The starting design is a helical minibinder of 84 residues, and it has no well-defined way of sitting on its target, a cyclophilin-like domain-containing protein from Uliginosibacterium. Every structure and binding effect described here comes from computation, not measurement.

Target sequence: MKIRLLIHGQVIPATLYDNSSARDFYTMLPLTLALEDYAATEKIGYPPRKLDTTAAPEGHAPAVGDITYYAPWGNLALFHKGFRYSSGLVSLGKIESGVELLRLSGKVAVVVERVE

Starting binder: GLLDPAEDGYDFFVRDYRRVRRDPDGDAANALEDLDRFLVPLRERPYPEVLAHGSEADVRAFERLWRRFERLRAAVEAEVARRQ

Computed backbone of the complex, before any changes:
């Protein structure tokens, strides 16, 4: 499923995987999210509701560009640096290019939308 | 309610601790780090909201929940030490 992120007028192409949590996220698009820094590894934002994670694997080891959901707190996590395996982390998709825009420090608004 | 995300998180981490404790291949240090990552936002988000918008009952419920997290963290930390 093709999506894009709009940050500061820049278009960031991304792909959601074909899994139930990613499809659930896809159904709520378009979204405007307030992203903020978490650790030196990721930007996080809170969707308007929790995703369905009942069929998700126990956890995931995120890589650069990963689009994930952290089930225990209910936030999206967009990784711009790798991290070790974490229980409760659900892989939704991957940023195809432009991940460097997530490395700029500070809060940023993002619009997430489907690509037809 | 104000505390639902934290209560759901508590249940998740109790299950995670039980899984790690009974699994010789489990990584107790990672479980402790995961719990600590969860607890940082809990202090900042639910606690300020409880102080700003919660009743006396909400404050007491948060304090009880926080003590449960402290006990859980102590149990995970002890498991880390036991495996060293």
């Amino acid at each position: 499923m093709k999506i894009r992120l709009l940050i500061h007028g820049q278009v960031i192409p991304a792909t959601l995987y074909d899994n139930s949590s990613a499809r659930d996220f896809y159904t709520m698009l378009p979204l405007t999210l307030a992203l903020e820094d978490y650790a030196a590894t990721e930007k996080i934002g809170y969707p308007p509701r929790k995703l369905d994670t009942t069929a998700a694997p126990e956890g995931h080891a995120p890589a650069v560009g990963d689009i994930t959901y952290y089930a225990p707190w209910g936030n999206l996590a967009l990784f711009h640096k790798g991290f070790r395996y974490s229980s409760g982390l659900v892989s939704l998709g991957k940023i195809e290019s432009g991940v460097e825009l997530l490395r700029l420090s500070g809060k940023v608004a993002v619009v997430v939308e489907r690509v037809e | 309610g104000l505390l639902d995300p934290a209560e759901d998180g508590y249940d998740f981490f109790v299950r995670d601790y039980r899984r790690v404790r009974r699994d010789p291949d489990g990584d107790a240090a990672n479980a402790l780090e995961d719990l600590d990552r969860f607890l940082v936002p809990l202090r900042e988000r639910p606690y300020p909201e409880v102080l700003a918008h919660g009743s006396e009952a909400d404050v007491r419920a948060f304090e009880r929940l926080w003590r449960r997290f402290e006990r859980l963290r102590a149990a995970v930390e002890a498991e880390v030490a036991r495996r060293q």

We begin with D34W in the binder's helix 2, and the variant is a poorer predicted binder. A small acid becomes a bulky aromatic, but neither version can be placed reliably on the target, so there are no contacts to explain the drop. The starting design remains the running best.

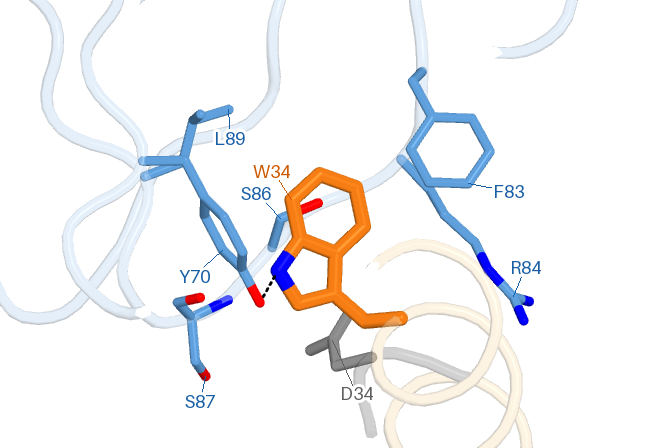
D34W is shown with the old side chain in gray, the new one in orange and target residues, including Y70, F83, R84 and S87, in blue. The close-ups each come from a single predicted structure, whose polar contacts are dashed; the text follows the consensus of the predictions, so the two can differ.

The second round tries P5R in helix 1, and computed binding goes up. The binder now has a defined position, with the arginine lying against target Y46 and W73 and hydrogen bonding to the W73 backbone. Arginine plausibly suits this spot because its long stem can cover aromatic rings while its tip reaches a carbonyl. P5R is carried forward.

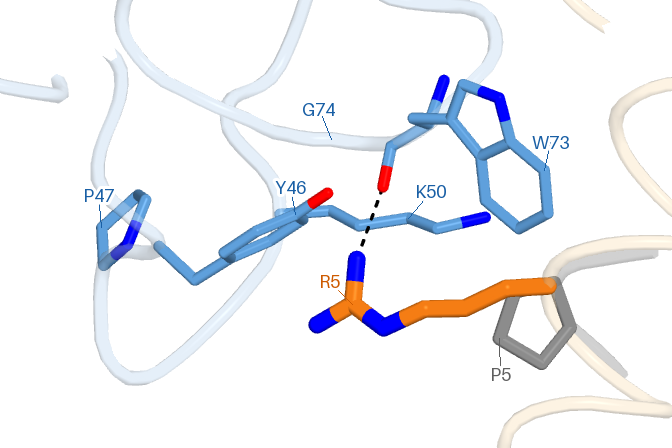
P5R appears among target Y46, K50, W73 and G74.

G9W, a turn further along helix 1, is predicted to destabilize the complex severely. The glycine only grazes target P72, and with tryptophan there the binder loses its defined placement. The helix probably passes too close to the target to admit a large ring.

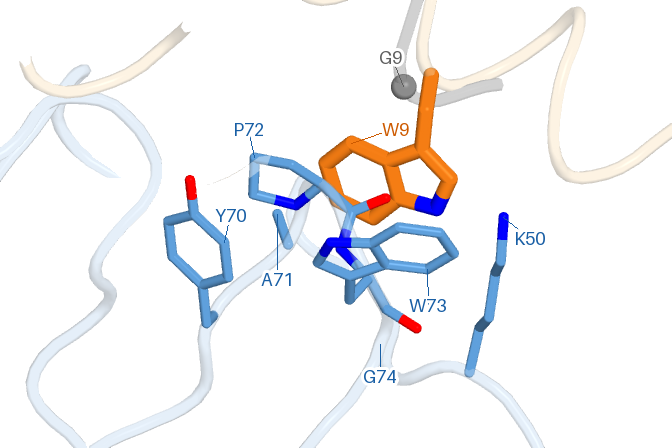
G9W is overlaid on the earlier design's pose, near target Y70, P72 and W73.

With R5A, the design is expected to be a weaker binder than the running best. Alanine still touches target W73, but gives up Y46 and the hydrogen bond to the W73 backbone. This suggests that arginine contributes through its own reach, beyond any benefit of removing proline, and it stays.

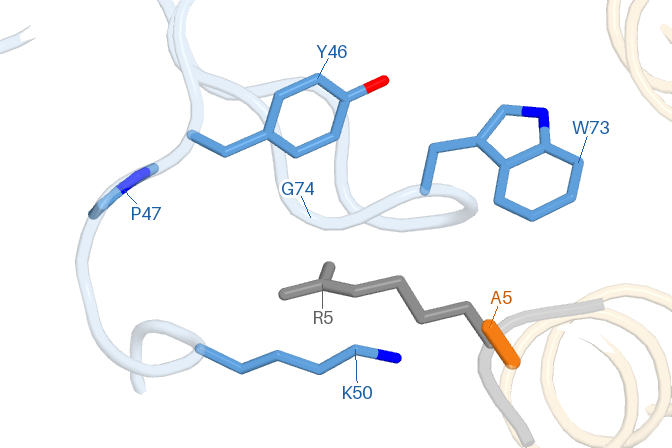
R5A is seen beside target Y46, W73 and G74.

Next comes D16L in helix 1, which is predicted to stabilize the complex. The aspartate hydrogen bonds to target S87 but sits near another negative charge, target E58. Leucine rests against S87 instead, and relief of that repulsion is a likely reason for the gain. Elsewhere, binder D34 gains a hydrogen bond to target S87 as binder R19 loses one, and binder N30 stops packing against target R84. The running best now carries P5R and D16L.

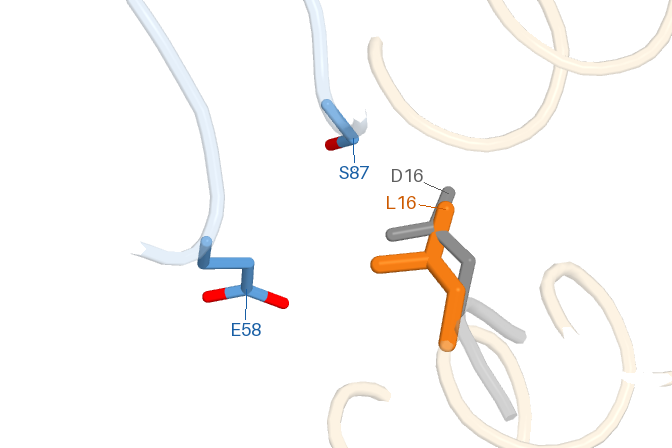
D16L is drawn with target E58 and S87.

The replacement F13I, also in helix 1, sends computed binding sharply down. Phenylalanine lies against target P72, whereas the isoleucine variant finds no reliable placement. Aromatic faces pair well with proline rings, and a shorter, branched side chain probably cannot stand in.

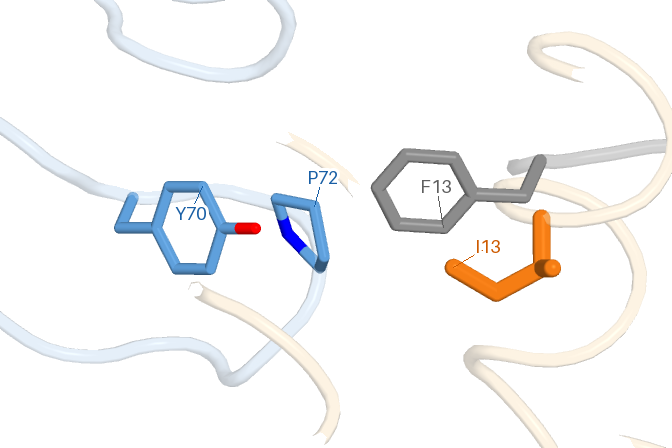
F13I is shown next to target Y70 and P72.

At the neighbouring binder position, F12Y gives a much poorer predicted binder. Tyrosine keeps the ring's contacts with target P72, S87 and G88, and even adds hydrogen bonds to S87 and the G88 backbone. Binder N30 gains contacts with target R84 and Y85, and binder R37 with target Y38, while binder D34 loses its hydrogen bond to target S87. The contacts do not readily explain so large a drop, though burying a hydroxyl and displacing that aspartate's bond may cost more than the new bonds return.

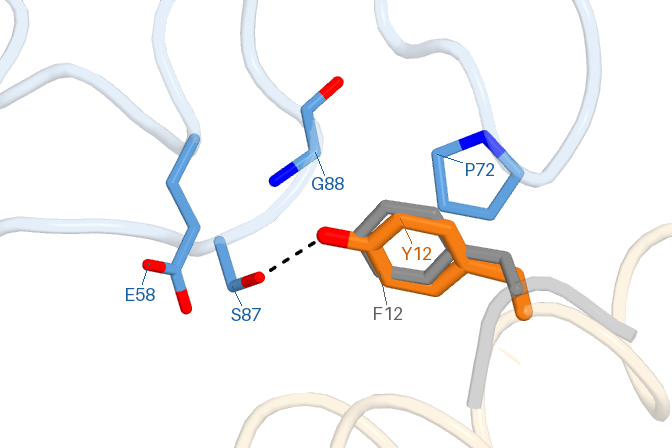
F12Y appears with target E58, P72, S87 and G88.

Over in helix 2, E33A is predicted to be harmless, with no real gain either. The glutamate's packing and salt bridge with target R84 give way to a hydrogen bond from the binder's backbone, and binder R37 picks up target Y38. Either the salt bridge is worth little or the new contacts make up for it. The running best keeps E33.

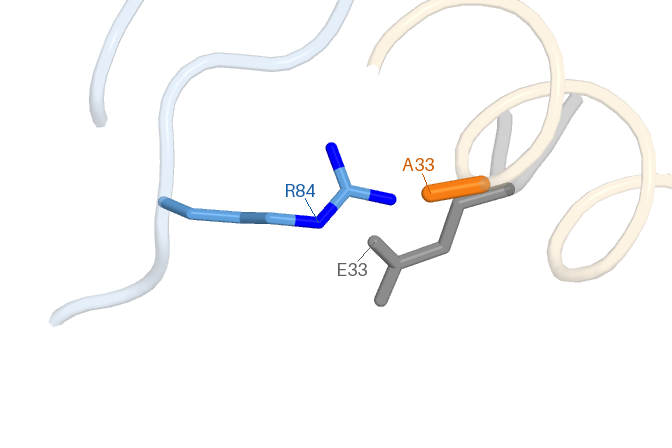
E33A is drawn beside target R84.

The following round makes F12A, and computed binding falls steeply. Without the ring that covers target P72, S87 and G88, the binder has no settled position. A methyl group presumably leaves too much of that loop surface uncovered.

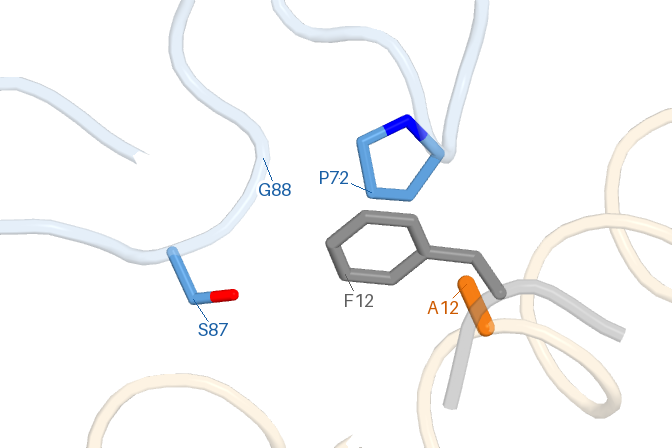
F12A is seen with target P72, S87 and G88.

A6P, near the start of helix 1, leaves computed binding about where it is. Proline touches target W73 as alanine does, while binder L2 loses W73 and binder D34 gains target S86. Proline is often tolerated at the beginning of a helix, which may be why it costs so little here. It is not adopted.

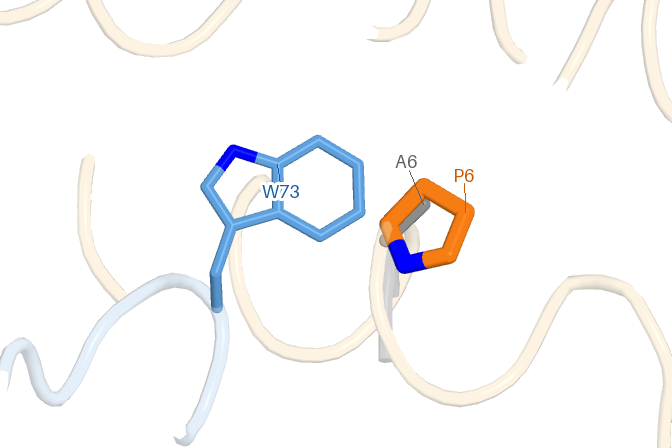
A6P is shown alongside target W73.

Back at binder position 5, R5W is predicted to be very harmful. The arginine's contacts with target Y46 and W73 are exchanged for a complex with no dependable arrangement. Taken with the alanine result, this suggests that bulk alone is no substitute for a long, flexible side chain with a hydrogen-bonding tip.

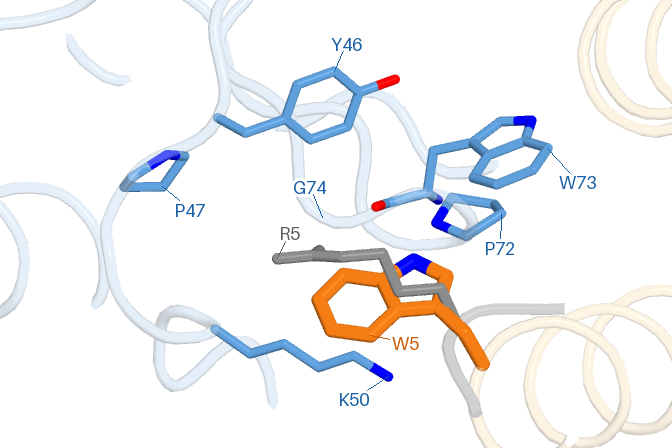
R5W appears among target Y46, K50, P72 and W73.

P41F, in helix 2, is expected to make a much stronger binder. Proline touches only target W73, while phenylalanine reaches both Y38 and W73. The surroundings adjust too: binder G9 forms a backbone-to-backbone hydrogen bond with target P72, binder F38 meets target Y70, and binder D34 meets target S86. Target W73 loses its contact with binder A6 and its hydrogen bond to the backbone of binder F38. The new ring probably fills out an aromatic cluster, and removing a proline may also let the helix sit more favorably. P41F joins P5R and D16L in the running best.

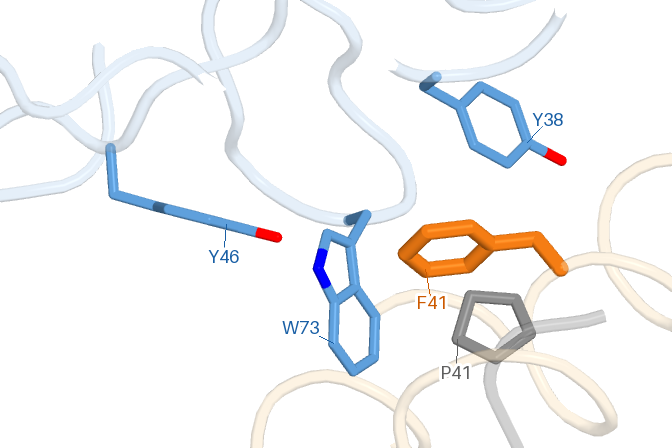
P41F is drawn with target Y38, Y46 and W73.

On that background, G9L is predicted to destabilize the complex greatly. Leucine touches target P72, but the backbone hydrogen bond to that residue disappears. Binder L2, F13 and E33 lose their packing against target W73, P72 and R84 respectively, though binder N30 gains packing against R84. As with tryptophan, the side chain seems to prop open a place where glycine allows a close approach.

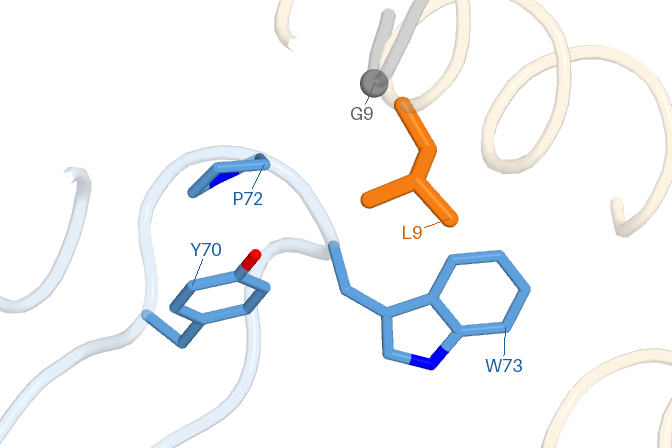
G9L is shown near target Y70, P72 and W73.

The round with F12W yields a predicted binder about as good as the running best. Tryptophan covers the same target P72, S87 and G88, although binder L16 slips off S87. There appears to be room for a larger ring, which points to the hydroxyl, rather than size, as tyrosine's problem. Phenylalanine is retained.

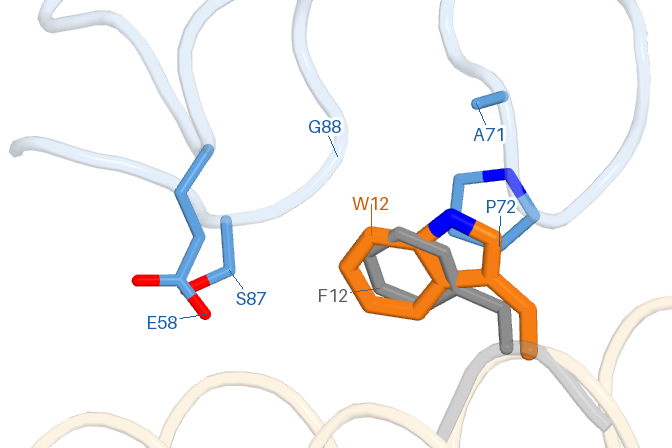
F12W is seen beside target E58, P72, S87 and G88.

With N30E in helix 2, computed binding goes far down. Asparagine hydrogen bonds to target R84, and one might expect glutamate to turn that into a salt bridge, yet the variant has no clear docking position. The contacts leave the cause open. The extra length may not fit, or another acid may be unwelcome near binder E33 and D34.

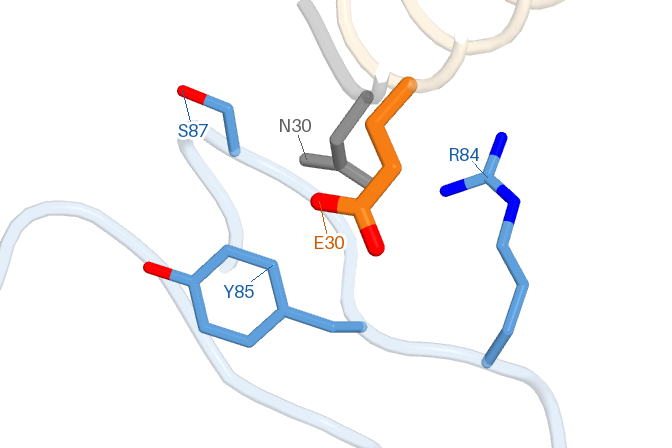
N30E appears with target R84, Y85 and S87.

F41I is expected to give a far weaker binder. Isoleucine still touches target Y38 and W73, but binder R45 loses its hydrogen bond to the backbone of target D37. Having the same neighbours need not mean fitting them equally well, and a broad, flat ring likely matches these aromatics better than either isoleucine or proline.

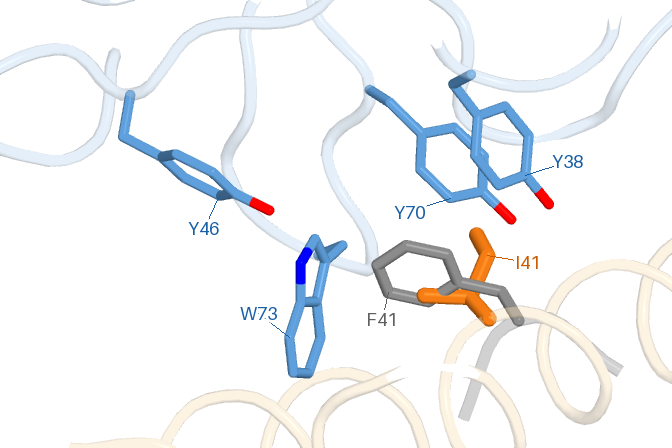
F41I is drawn among target Y38, Y46, Y70 and W73.

A turn earlier in helix 2, the replacement F38Q is predicted to be strongly harmful. Phenylalanine nestles against target Y70, P72 and W73. Glutamine trades that packing for hydrogen bonds to Y70 and W73, and binder D34 loses its packing against target S87. Those bonds probably cannot repay the loss of buried nonpolar surface, and the running best is unchanged.

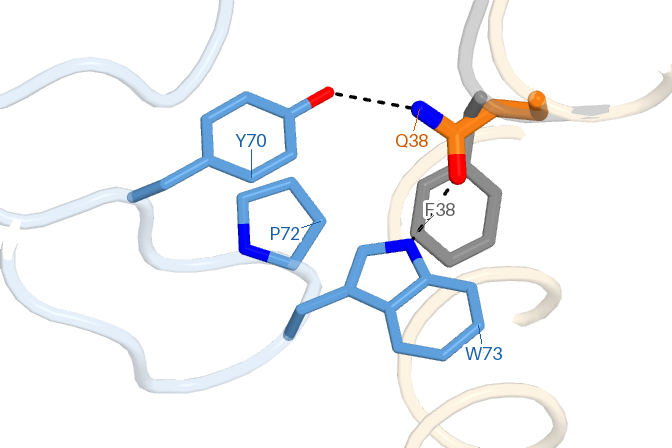
F38Q is shown with target Y70, P72 and W73.

The best design overall carries P5R, D16L and P41F. It is a far better predicted binder than the starting design, and its modelled interface is well defined.

Final binder: GLLDRAEDGYDFFVRLYRRVRRDPDGDAANALEDLDRFLVFLRERPYPEVLAHGSEADVRAFERLWRRFERLRAAVEAEVARRQ

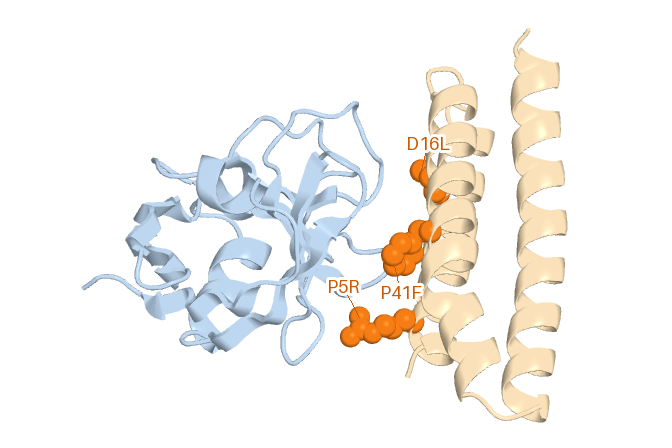
The whole final complex is shown with the target in pale blue, the binder in pale orange and the side chains from P5R, D16L and P41F as orange spheres.

The predictions favor a binder that lays aromatic rings over the target's Y38, Y70, P72 and W73. From helix 2, that means phenylalanine at binder positions 38 and 41. From helix 1, it means phenylalanine at 13 and either phenylalanine or tryptophan at 12, with glycine at 9 so that the backbone can approach target P72. Binder position 5 favors arginine, which spans target Y46 and W73 and bonds to the target's backbone, and position 16 favors leucine over an acid beside target E58.

Around this core, binder N30, E33 and D34 meet the target loop from R84 to S87, while binder D8, R19 and R45 pair with target K50, E58 and E36 respectively, although these last pairs are untested. Binder positions 6 and 33 tolerate the replacements tried. The predictions argue against bulk at binder position 9, alanine or tryptophan at 5, tyrosine at 12 and glutamate at 30, and against trading the core rings for small, branched or polar side chains, even when the trade brings new hydrogen bonds.